The target is an acyl carrier protein from Actinomycetes.

Target sequence: MTSTPPPPGRAEILDWLAGVGPRPPDAERLDSMELAWLVHQVEQRYGVALDDDQLERMSTIDDAVAVLREVLTSHV

Starting antibody Fv, numbered sequentially along each chain: VH: QVQLVQSGAEVKKPGASVKVSCKGSGYTSRFFVVHWVRQAPGQRLEWIGEILPPNRVIKYNQKFKGRVTLTVDISASTAYMELSSLRSEDTAVYYCARMPLRRRFLSLDIWGQGTLVTVSS VL: DVVMTQSPLSLPVTPGEPASISCRSSQSLLNPFFGNLLNWYLQKPGQSPQLLIYGASNRASGVPDRFSGSGSGTDFTLKISRVEAEDVGVYYCMQIGFKQSTFGQGTKVEIK

Predicted starting complex, target first:
């Protein structure tokens, strides 16, 4: 039996965001392009569709971790 | 049909403020950025700034140096641009446009009809 | 700041002839996910701008196939294979991939 990939943590999200552009070292907020990129990465890698309410909760990296943990651990 | 409908033309005196509204309808997703763009008579298009609802991320043209405020009223599906300390050089048509974020290719696909703001003494 | 430079700024054309508009950016607009963050808009006389080409080469819905976009990175071209009277207006390139979005100066296409 193969296992489902675990939800992304903070380090994985920061790694994915590195492709969008430089971030200030203390930035926690996701900008619009970072959020769009993150959403794409998650939907492609995990085969899910995030709804608007979930997207609106993802203001910071820590918010994104929490939302994605909820979505991806209940997906099965 | 997705539409952006803007408030009507305004005439202002120098030093006043103006607040232009942009009401959206017909869309199935709220995951888009609202851009603001202006065009002075006979001039090129000039980007003012953008906002991702609900007032989450704001980027703006540094030329306006804190004279511009972008907001969104989610319950009214309406974006606002307020420009303060108006000068005659601010006379322009002001446009809103949307940029959907659930697409691979980002673009301003729907534009409002424009709002003429005239600043004169 | 990313500077967008269009040429020519004025393009008088004869109907039925081809037209070509260049747009150059001061920095590469190619993004690993979003592709080329370069769009073309047409503003017909008295109208709001309308999306013409997105992602450098994709025609927006309802845009005739006589319009084509090409290029990548810093150099982009809009071509009209056979200009029609309805194609008059000002054509703008726009970049959206940085802290500030910027338009080119515009290219006024008119019938001579």
């Amino acid at each position: 039996m193969t296992s489902t990939p675990p939800p992304p943590g903070r380090a994985e999200i920061l790694d994915w965001l590195a492709g969008v552009g430089p971030r200030p070292p203390d930035a926690e907020r996701l900008d619009s392009m970072e959020l769009a990129w993150l959403v794409h990465q998650v939907e492609q890698r995990y085969g899910v569709a995030l709804d608007d309410d979930q997207l609106e909760r993802m203001s910071t990296i820590d918010d994104a971790v929490a939302v994605l943990r909820e979505v991806l651990t209940s997906h099965v | 049909q997705v539409q952006l409908v803007q408030s009507g033309a305004e005439v202002k005196k120098p030093g006043a403020s103006v607040k232009v509204s942009c009401k959206g309808s017909g869309y199935t997703s709220r995951f888009f950025v609202v851009h603001w763009v202006r065009q002075a008579p006979g001039q090129r298009l000039e980007w003012i700034g953008e906002i991702l609802p609900p007032n989450r991320v704001i980027k703006y043209n540094q030329k306006f140096k804190g004279r511009v405020t972008l907001t969104v009223d989610i319950s009214a599906s309406t974006a606002y641009m307020e420009l303060s300390s108006l000068r005659s050089e601010d006379t322009a048509v002001y446009y809103c446009a949307r940029m959907p974020l659930r697409r691979r290719f980002l673009s301003l696909d729907i534009w409002g009809q424009g709002t003429l703001v005239t600043v004169s003494s | 700041d990313v500077v967008m430079t269009q040429s020519p700024l004025s393009l008088p054309v004869t109907p039925g002839e081809p037209a070509s508009i260049s747009c150059r950016s001061s920095q590469s607009l190619l993004n690993p996910f979003f592709g080329n963050l370069l769009n073309w808009y047409l503003q017909k006389p008295g109208q709001s701008p309308q999306l013409l080409i997105y992602g450098a080469s994709n025609r927006a819905s309802g845009v005739p196939d006589r319009f084509s976009g090409s290029g990548s990175g810093t150099d982009f071209t809009l071509k009209i294979s056979r200009v029609e009277a309805e194609d008059v207006g000002v054509y703008y390139c726009m970049q959206i991939g940085f802290k500030q979005s910027t338009f080119g100066q515009g290219t006024k296409v008119e019938i001579k």

All structures and changes in binding described here are computed predictions, not measurements.

## Mutant 1: heavy R30

With R to A at heavy position 30, predicted engagement of the target wanes. The arginine forms salt bridges with target D53 and E56 and a backbone hydrogen bond to D52, whereas alanine only rests against E56. This acidic patch probably favors a positive charge, and the arginine stays.

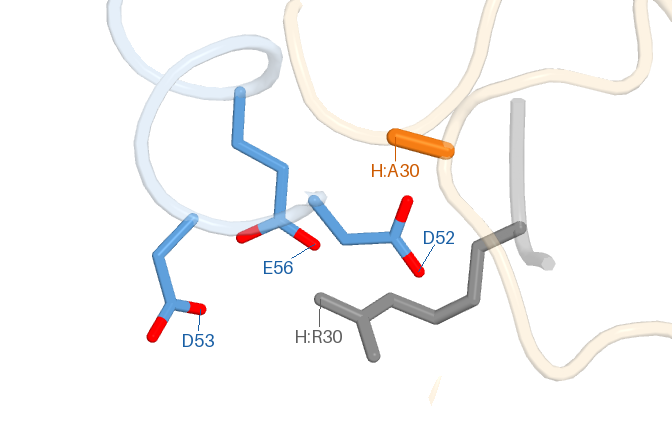
R to A at heavy position 30 beside target D52, D53 and E56, with the old side chain gray, the new one orange and the target's residues blue. These views use one predicted model apiece and draw its polar contacts as dashes; the description keeps to bonds found in a majority of the models.

## Mutant 2: heavy E50, light F34

This mutant combines E to A at heavy position 50 with F to I at light position 34. It is predicted to bind less favorably than the running best. Heavy A50 loses the hydrogen bond to target S32, and light I34 touches only target W37, where the ring also covers M33 and A36. The pose shifts as well, and neither change can be singled out.

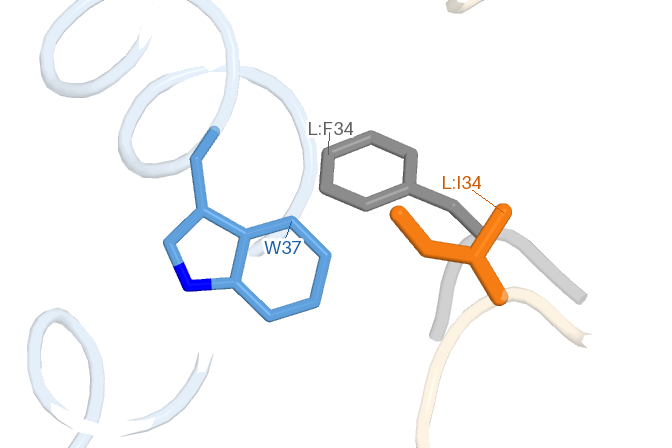
F to I at light position 34 near target W37, with the old binder laid onto the new pose.

## Mutant 3: light L37

For L to I at light position 37, the predicted interface is likely on a par with the running best. Leucine lies against target M33, which isoleucine only grazes, suggesting that this contact matters little. Leucine is retained.

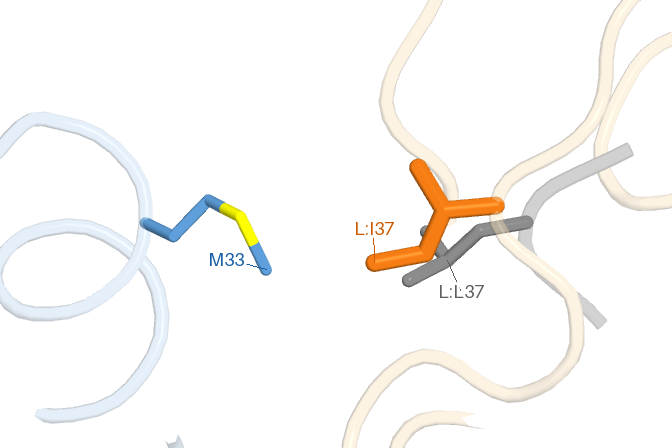
L to I at light position 37 beside target M33.

## Mutant 4: light F33

F to N at light position 33 appears to boost predicted binding, giving a new running best. The ring contacts target W37 and H40, while asparagine keeps W37 and meets G19 and V20. Elsewhere, heavy N55 gains a backbone hydrogen bond to target R29, heavy R102 a salt bridge to target D52, and light P32 a contact with target G19. The smaller side chain may help these loops settle.

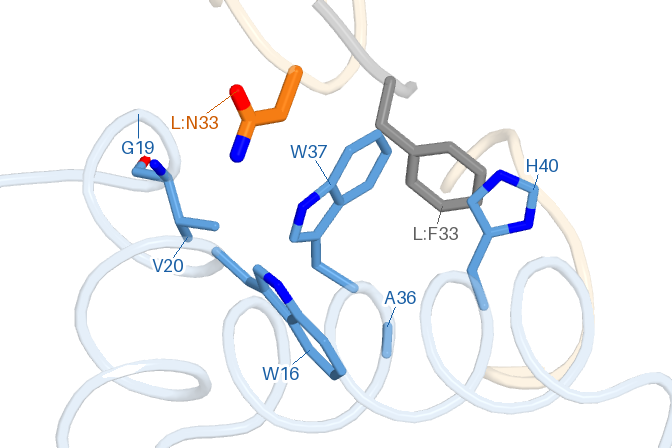
F to N at light position 33 among target G19, V20, W37 and H40.

## Mutant 5: heavy L106

With L to W at heavy position 106, the modelled association seems to deteriorate. Leucine touches target M33, and tryptophan adds S32 and A36. However, heavy R102 loses its bonds to target L50 and D52, so the added bulk may disturb the rest of CDR-H3.

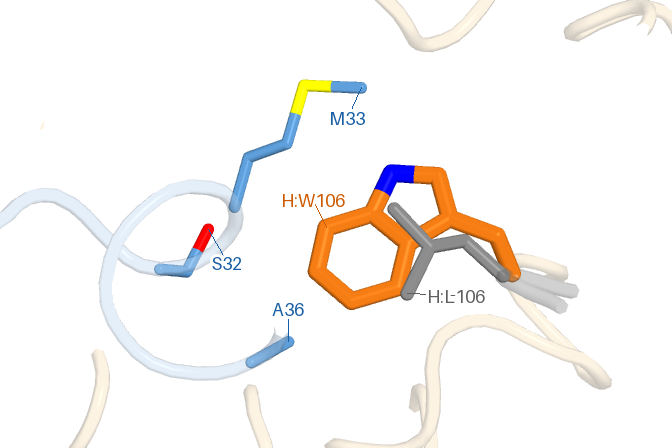
L to W at heavy position 106 beside target S32, M33 and A36.

## Mutant 6: heavy L101, light N33

After L to F at heavy position 101 and N to Y at light position 33, predicted engagement wanes sharply. Heavy F101 keeps target A36 but trades S32 for L35 and L55. Light Y33 has the same partners as asparagine, although light P32 loses target G19. Either ring could crowd the interface, but the contacts do not explain so large a decline.

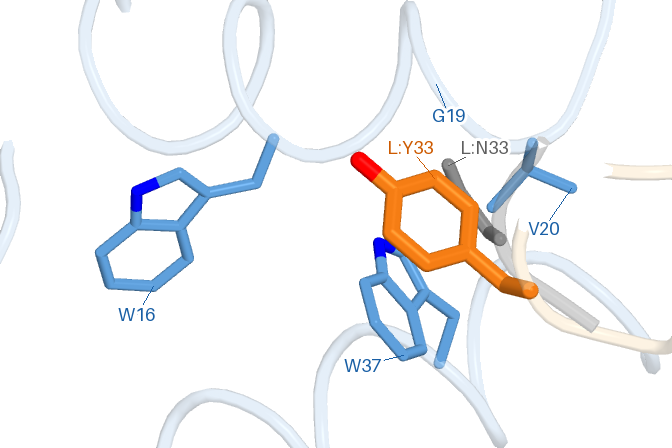
N to Y at light position 33 among target W16, G19, V20 and W37.

## Mutant 7: heavy R102 and L106

The changes are R to N at heavy position 102 and L to D at heavy position 106. As modelled, the mutant binds far less favorably than the running best. Asparagine gives up the salt bridges to target E43 and D52 and the hydrogen bond to the L50 backbone. Aspartate loses target M33 and brings negative charge toward an already acidic protein. Both plausibly contribute.

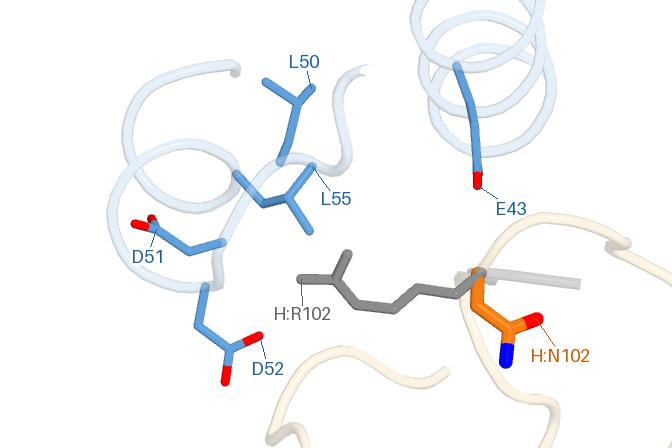
R to N at heavy position 102 near target E43, L50 and D52.

## Mutant 8: heavy S29 and V57

For S to V at heavy position 29 with V to W at heavy position 57, the computed interface is likely far worse than that of the running best. Valine cannot make serine's hydrogen bond to target D52, and heavy R30 also loses its bonds to that residue. Tryptophan extends the contact with target D31 to R29 and L30. Unreplaced polar bonds, excess bulk or both may be responsible.

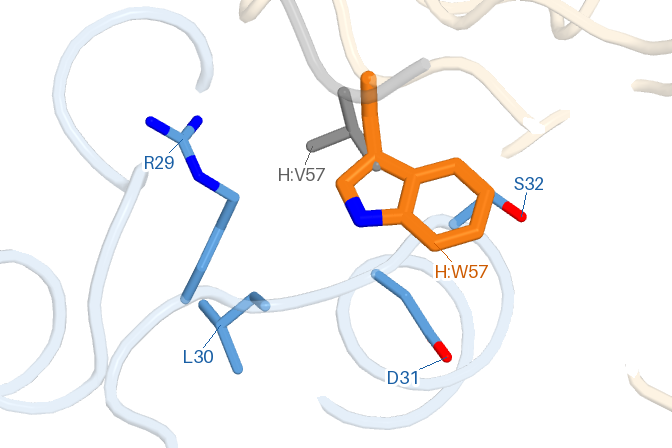
V to W at heavy position 57 beside target R29, L30, D31 and S32.

## Mutant 9: heavy F31 and L101

Together, F to M at heavy position 31 and L to K at heavy position 101 appear to compromise predicted binding severely. Methionine keeps target L55 but exchanges the hydrophobic L35 and V39 for D52 and E56. Lysine only brushes the target, where leucine sits against S32 and A36. A charge may be poorly accommodated there, though the pairing leaves this uncertain.

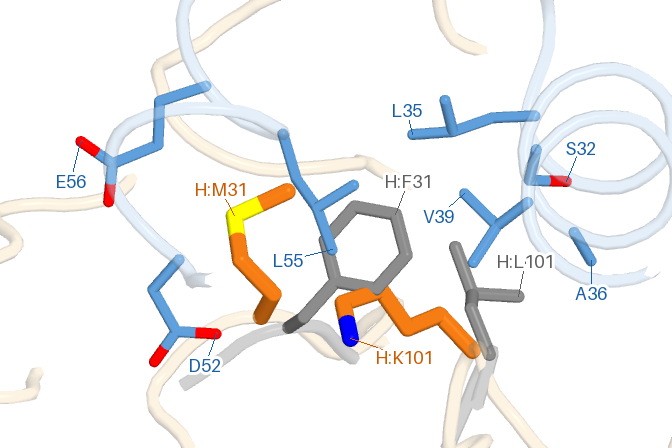
F to M at heavy position 31 and L to K at heavy position 101, near target L35, A36 and L55.

## Mutant 10: heavy E50 and V57

With E to D at heavy position 50 and V to A at heavy position 57, the modelled association seems to weaken. Aspartate keeps the charge but loses the hydrogen bond to target S32, and alanine retains little of valine's contact with target D31. Either side chain may simply be too short.

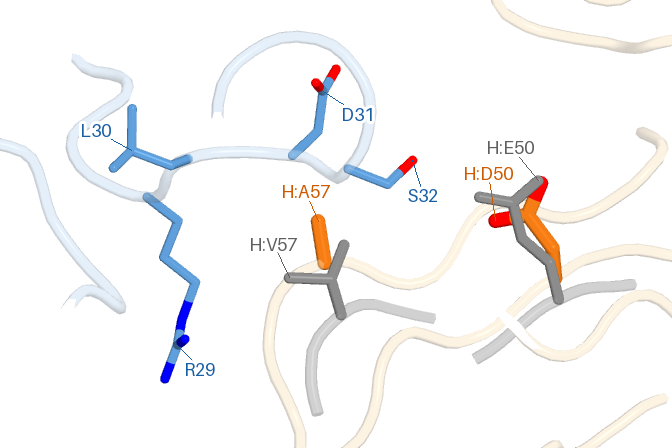
E to D at heavy position 50 and V to A at heavy position 57, near target D31 and S32.

## Mutant 11: heavy R104, light F98

Following R to L at heavy position 104 and F to R at light position 98, predicted engagement intensifies, and both changes are carried forward. Neither original residue has a lasting contact with the target. Heavy L104 now lies against target W37 and H40. Light R98 forms salt bridges with target D31 and E34, hydrogen-bonds to the G21 backbone and touches V20 and M33. Each suits its surroundings chemically, so the gain may be shared.

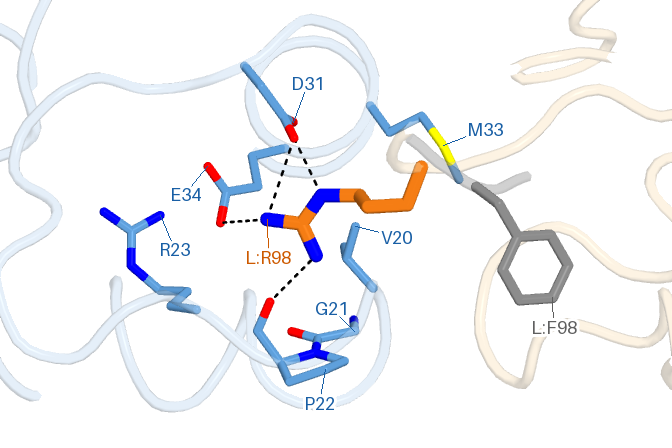
F to R at light position 98 among target V20, G21, D31, M33 and E34.

## Mutant 12: heavy F105 and S107

This mutant carries F to E at heavy position 105 and S to A at heavy position 107. In the computed complex it binds about as favorably as the running best, which stands. Neither position engages the target before or after. The salt bridge from heavy K59 to target D31 disappears without evident cost.

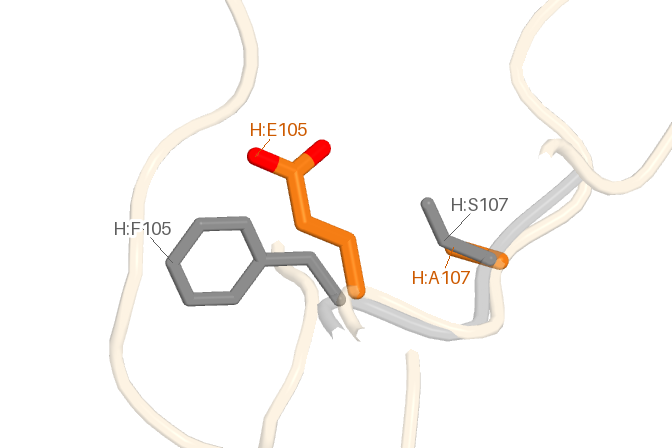
F to E at heavy position 105 and S to A at heavy position 107, with no target residue close enough to draw.

## Mutant 13: heavy R103 and S107

For R to G at heavy position 103 with S to A at heavy position 107, the predicted interface likely matches the running best. Old and new residues alike lack steady target contacts, which may explain the tolerance. Neither change is kept.

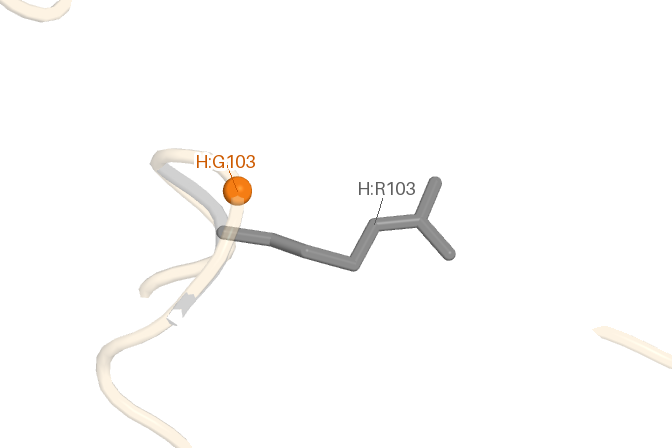
R to G at heavy position 103, with no target residue close enough to draw.

## Mutant 14: heavy F31 and P54

As computed, F to I at heavy position 31 with P to L at heavy position 54 appears to boost binding, and both enter the running best. Isoleucine keeps target L55 and adds D52, releasing L35 and V39. Leucine preserves proline's contact with target E56 and also reaches L35, perhaps covering hydrophobic surface that the ring vacates. Neighboring heavy N55 gains a hydrogen bond to the backbone of target L30.

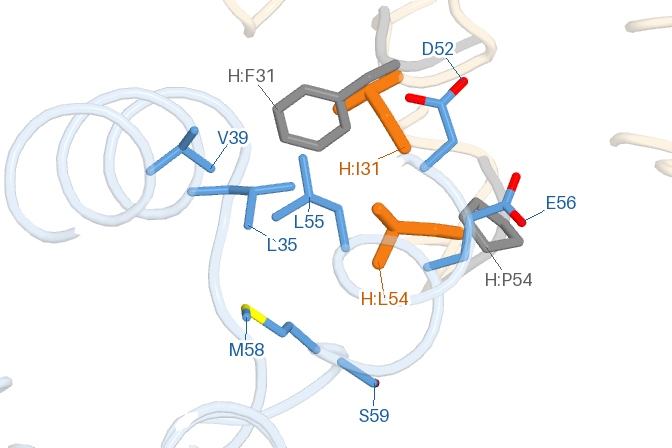
F to I at heavy position 31 and P to L at heavy position 54, near target L35, D52, L55 and E56.

## Mutant 15: heavy S29

With S to F at heavy position 29, the predicted association seems to hold. Hydrogen bonds from heavy S29 and R30 to target D52 are lost, but heavy T28 forms one instead, which may compensate. The running best keeps serine.

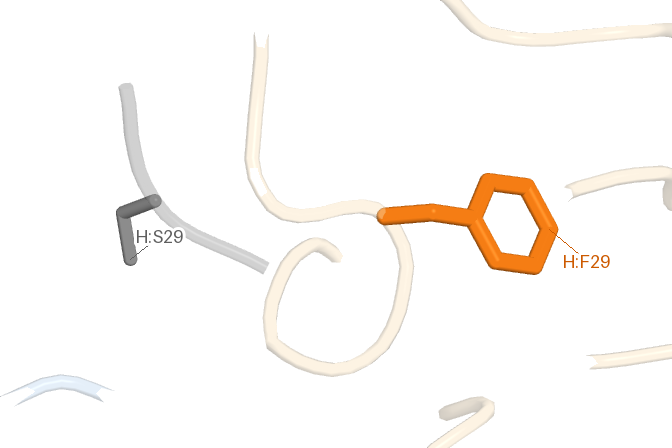
S to F at heavy position 29, with the old binder laid onto the new pose and no target residue close enough to draw.

## Mutant 16: heavy V57 and S107

After V to F at heavy position 57 and S to A at heavy position 107, modelled engagement persists essentially unchanged. Phenylalanine meets target R29 and D31 just as valine does, and heavy position 107 still has no steady partner. Neither change is adopted.

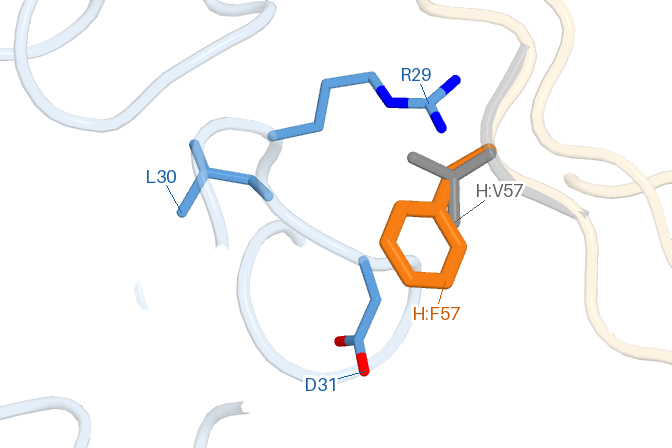
V to F at heavy position 57 beside target R29, L30 and D31.

## Mutant 17: heavy T28 and V57

Here T to S at heavy position 28 accompanies V to F at heavy position 57. The mutant is expected to bind about as favorably as the running best and does not replace it. Serine, like threonine, only skims target D52, and the ring reproduces valine's contacts.

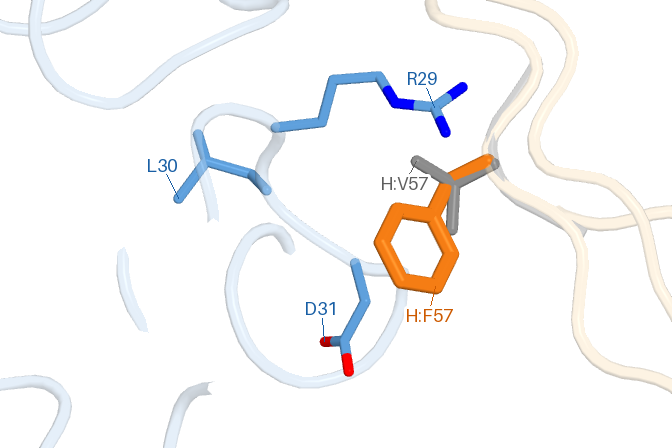
V to F at heavy position 57, shown with target R29, L30 and D31.

## The resulting design

The overall best is mutant 14, predicted to bind far better than the start. It carries F to I at heavy position 31, P to L at heavy position 54, R to L at heavy position 104, F to N at light position 33 and F to R at light position 98.

Final sequence: VH: QVQLVQSGAEVKKPGASVKVSCKGSGYTSRIFVVHWVRQAPGQRLEWIGEILPLNRVIKYNQKFKGRVTLTVDISASTAYMELSSLRSEDTAVYYCARMPLRRLFLSLDIWGQGTLVTVSS VL: DVVMTQSPLSLPVTPGEPASISCRSSQSLLNPNFGNLLNWYLQKPGQSPQLLIYGASNRASGVPDRFSGSGSGTDFTLKISRVEAEDVGVYYCMQIGRKQSTFGQGTKVEIK

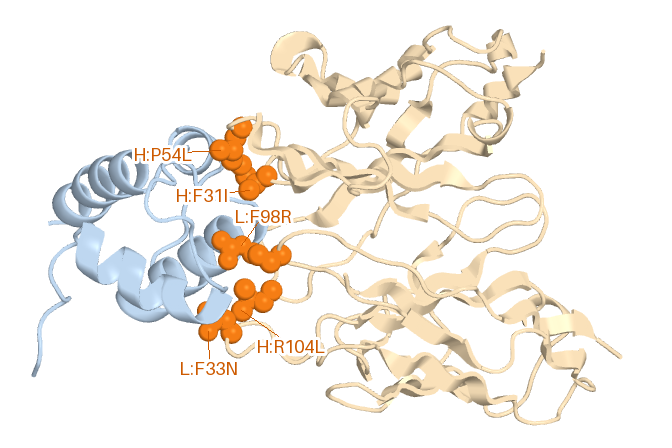
The final complex, with the target pale blue, the binder pale orange and side chains that differ from the start as orange spheres.

The predictions favor arginines facing the target's acidic patches: heavy R30 at D53 and E56, heavy R102 at E43 and D52, and light R98 at D31 and E34. They also favor medium-sized aliphatic residues on the target's helices: heavy I31 at L55, heavy L54 at L35, heavy L101 at A36, heavy L104 at W37 and heavy L106 at M33. The small polar light N33, aromatic light F34 and heavy E50, long enough to reach target S32, round out the preferred interface, although many of these preferences rest on paired changes.

The predictions disfavor removing arginine at heavy position 30 or placing tryptophan at heavy position 106. Less certainly, they argue against shortening heavy E50 or R102, putting charge at heavy position 101 or 106, and returning a ring to light position 33. Additional contacts alone do not ensure better predicted binding, particularly when salt bridges and hydrogen bonds are lost in exchange.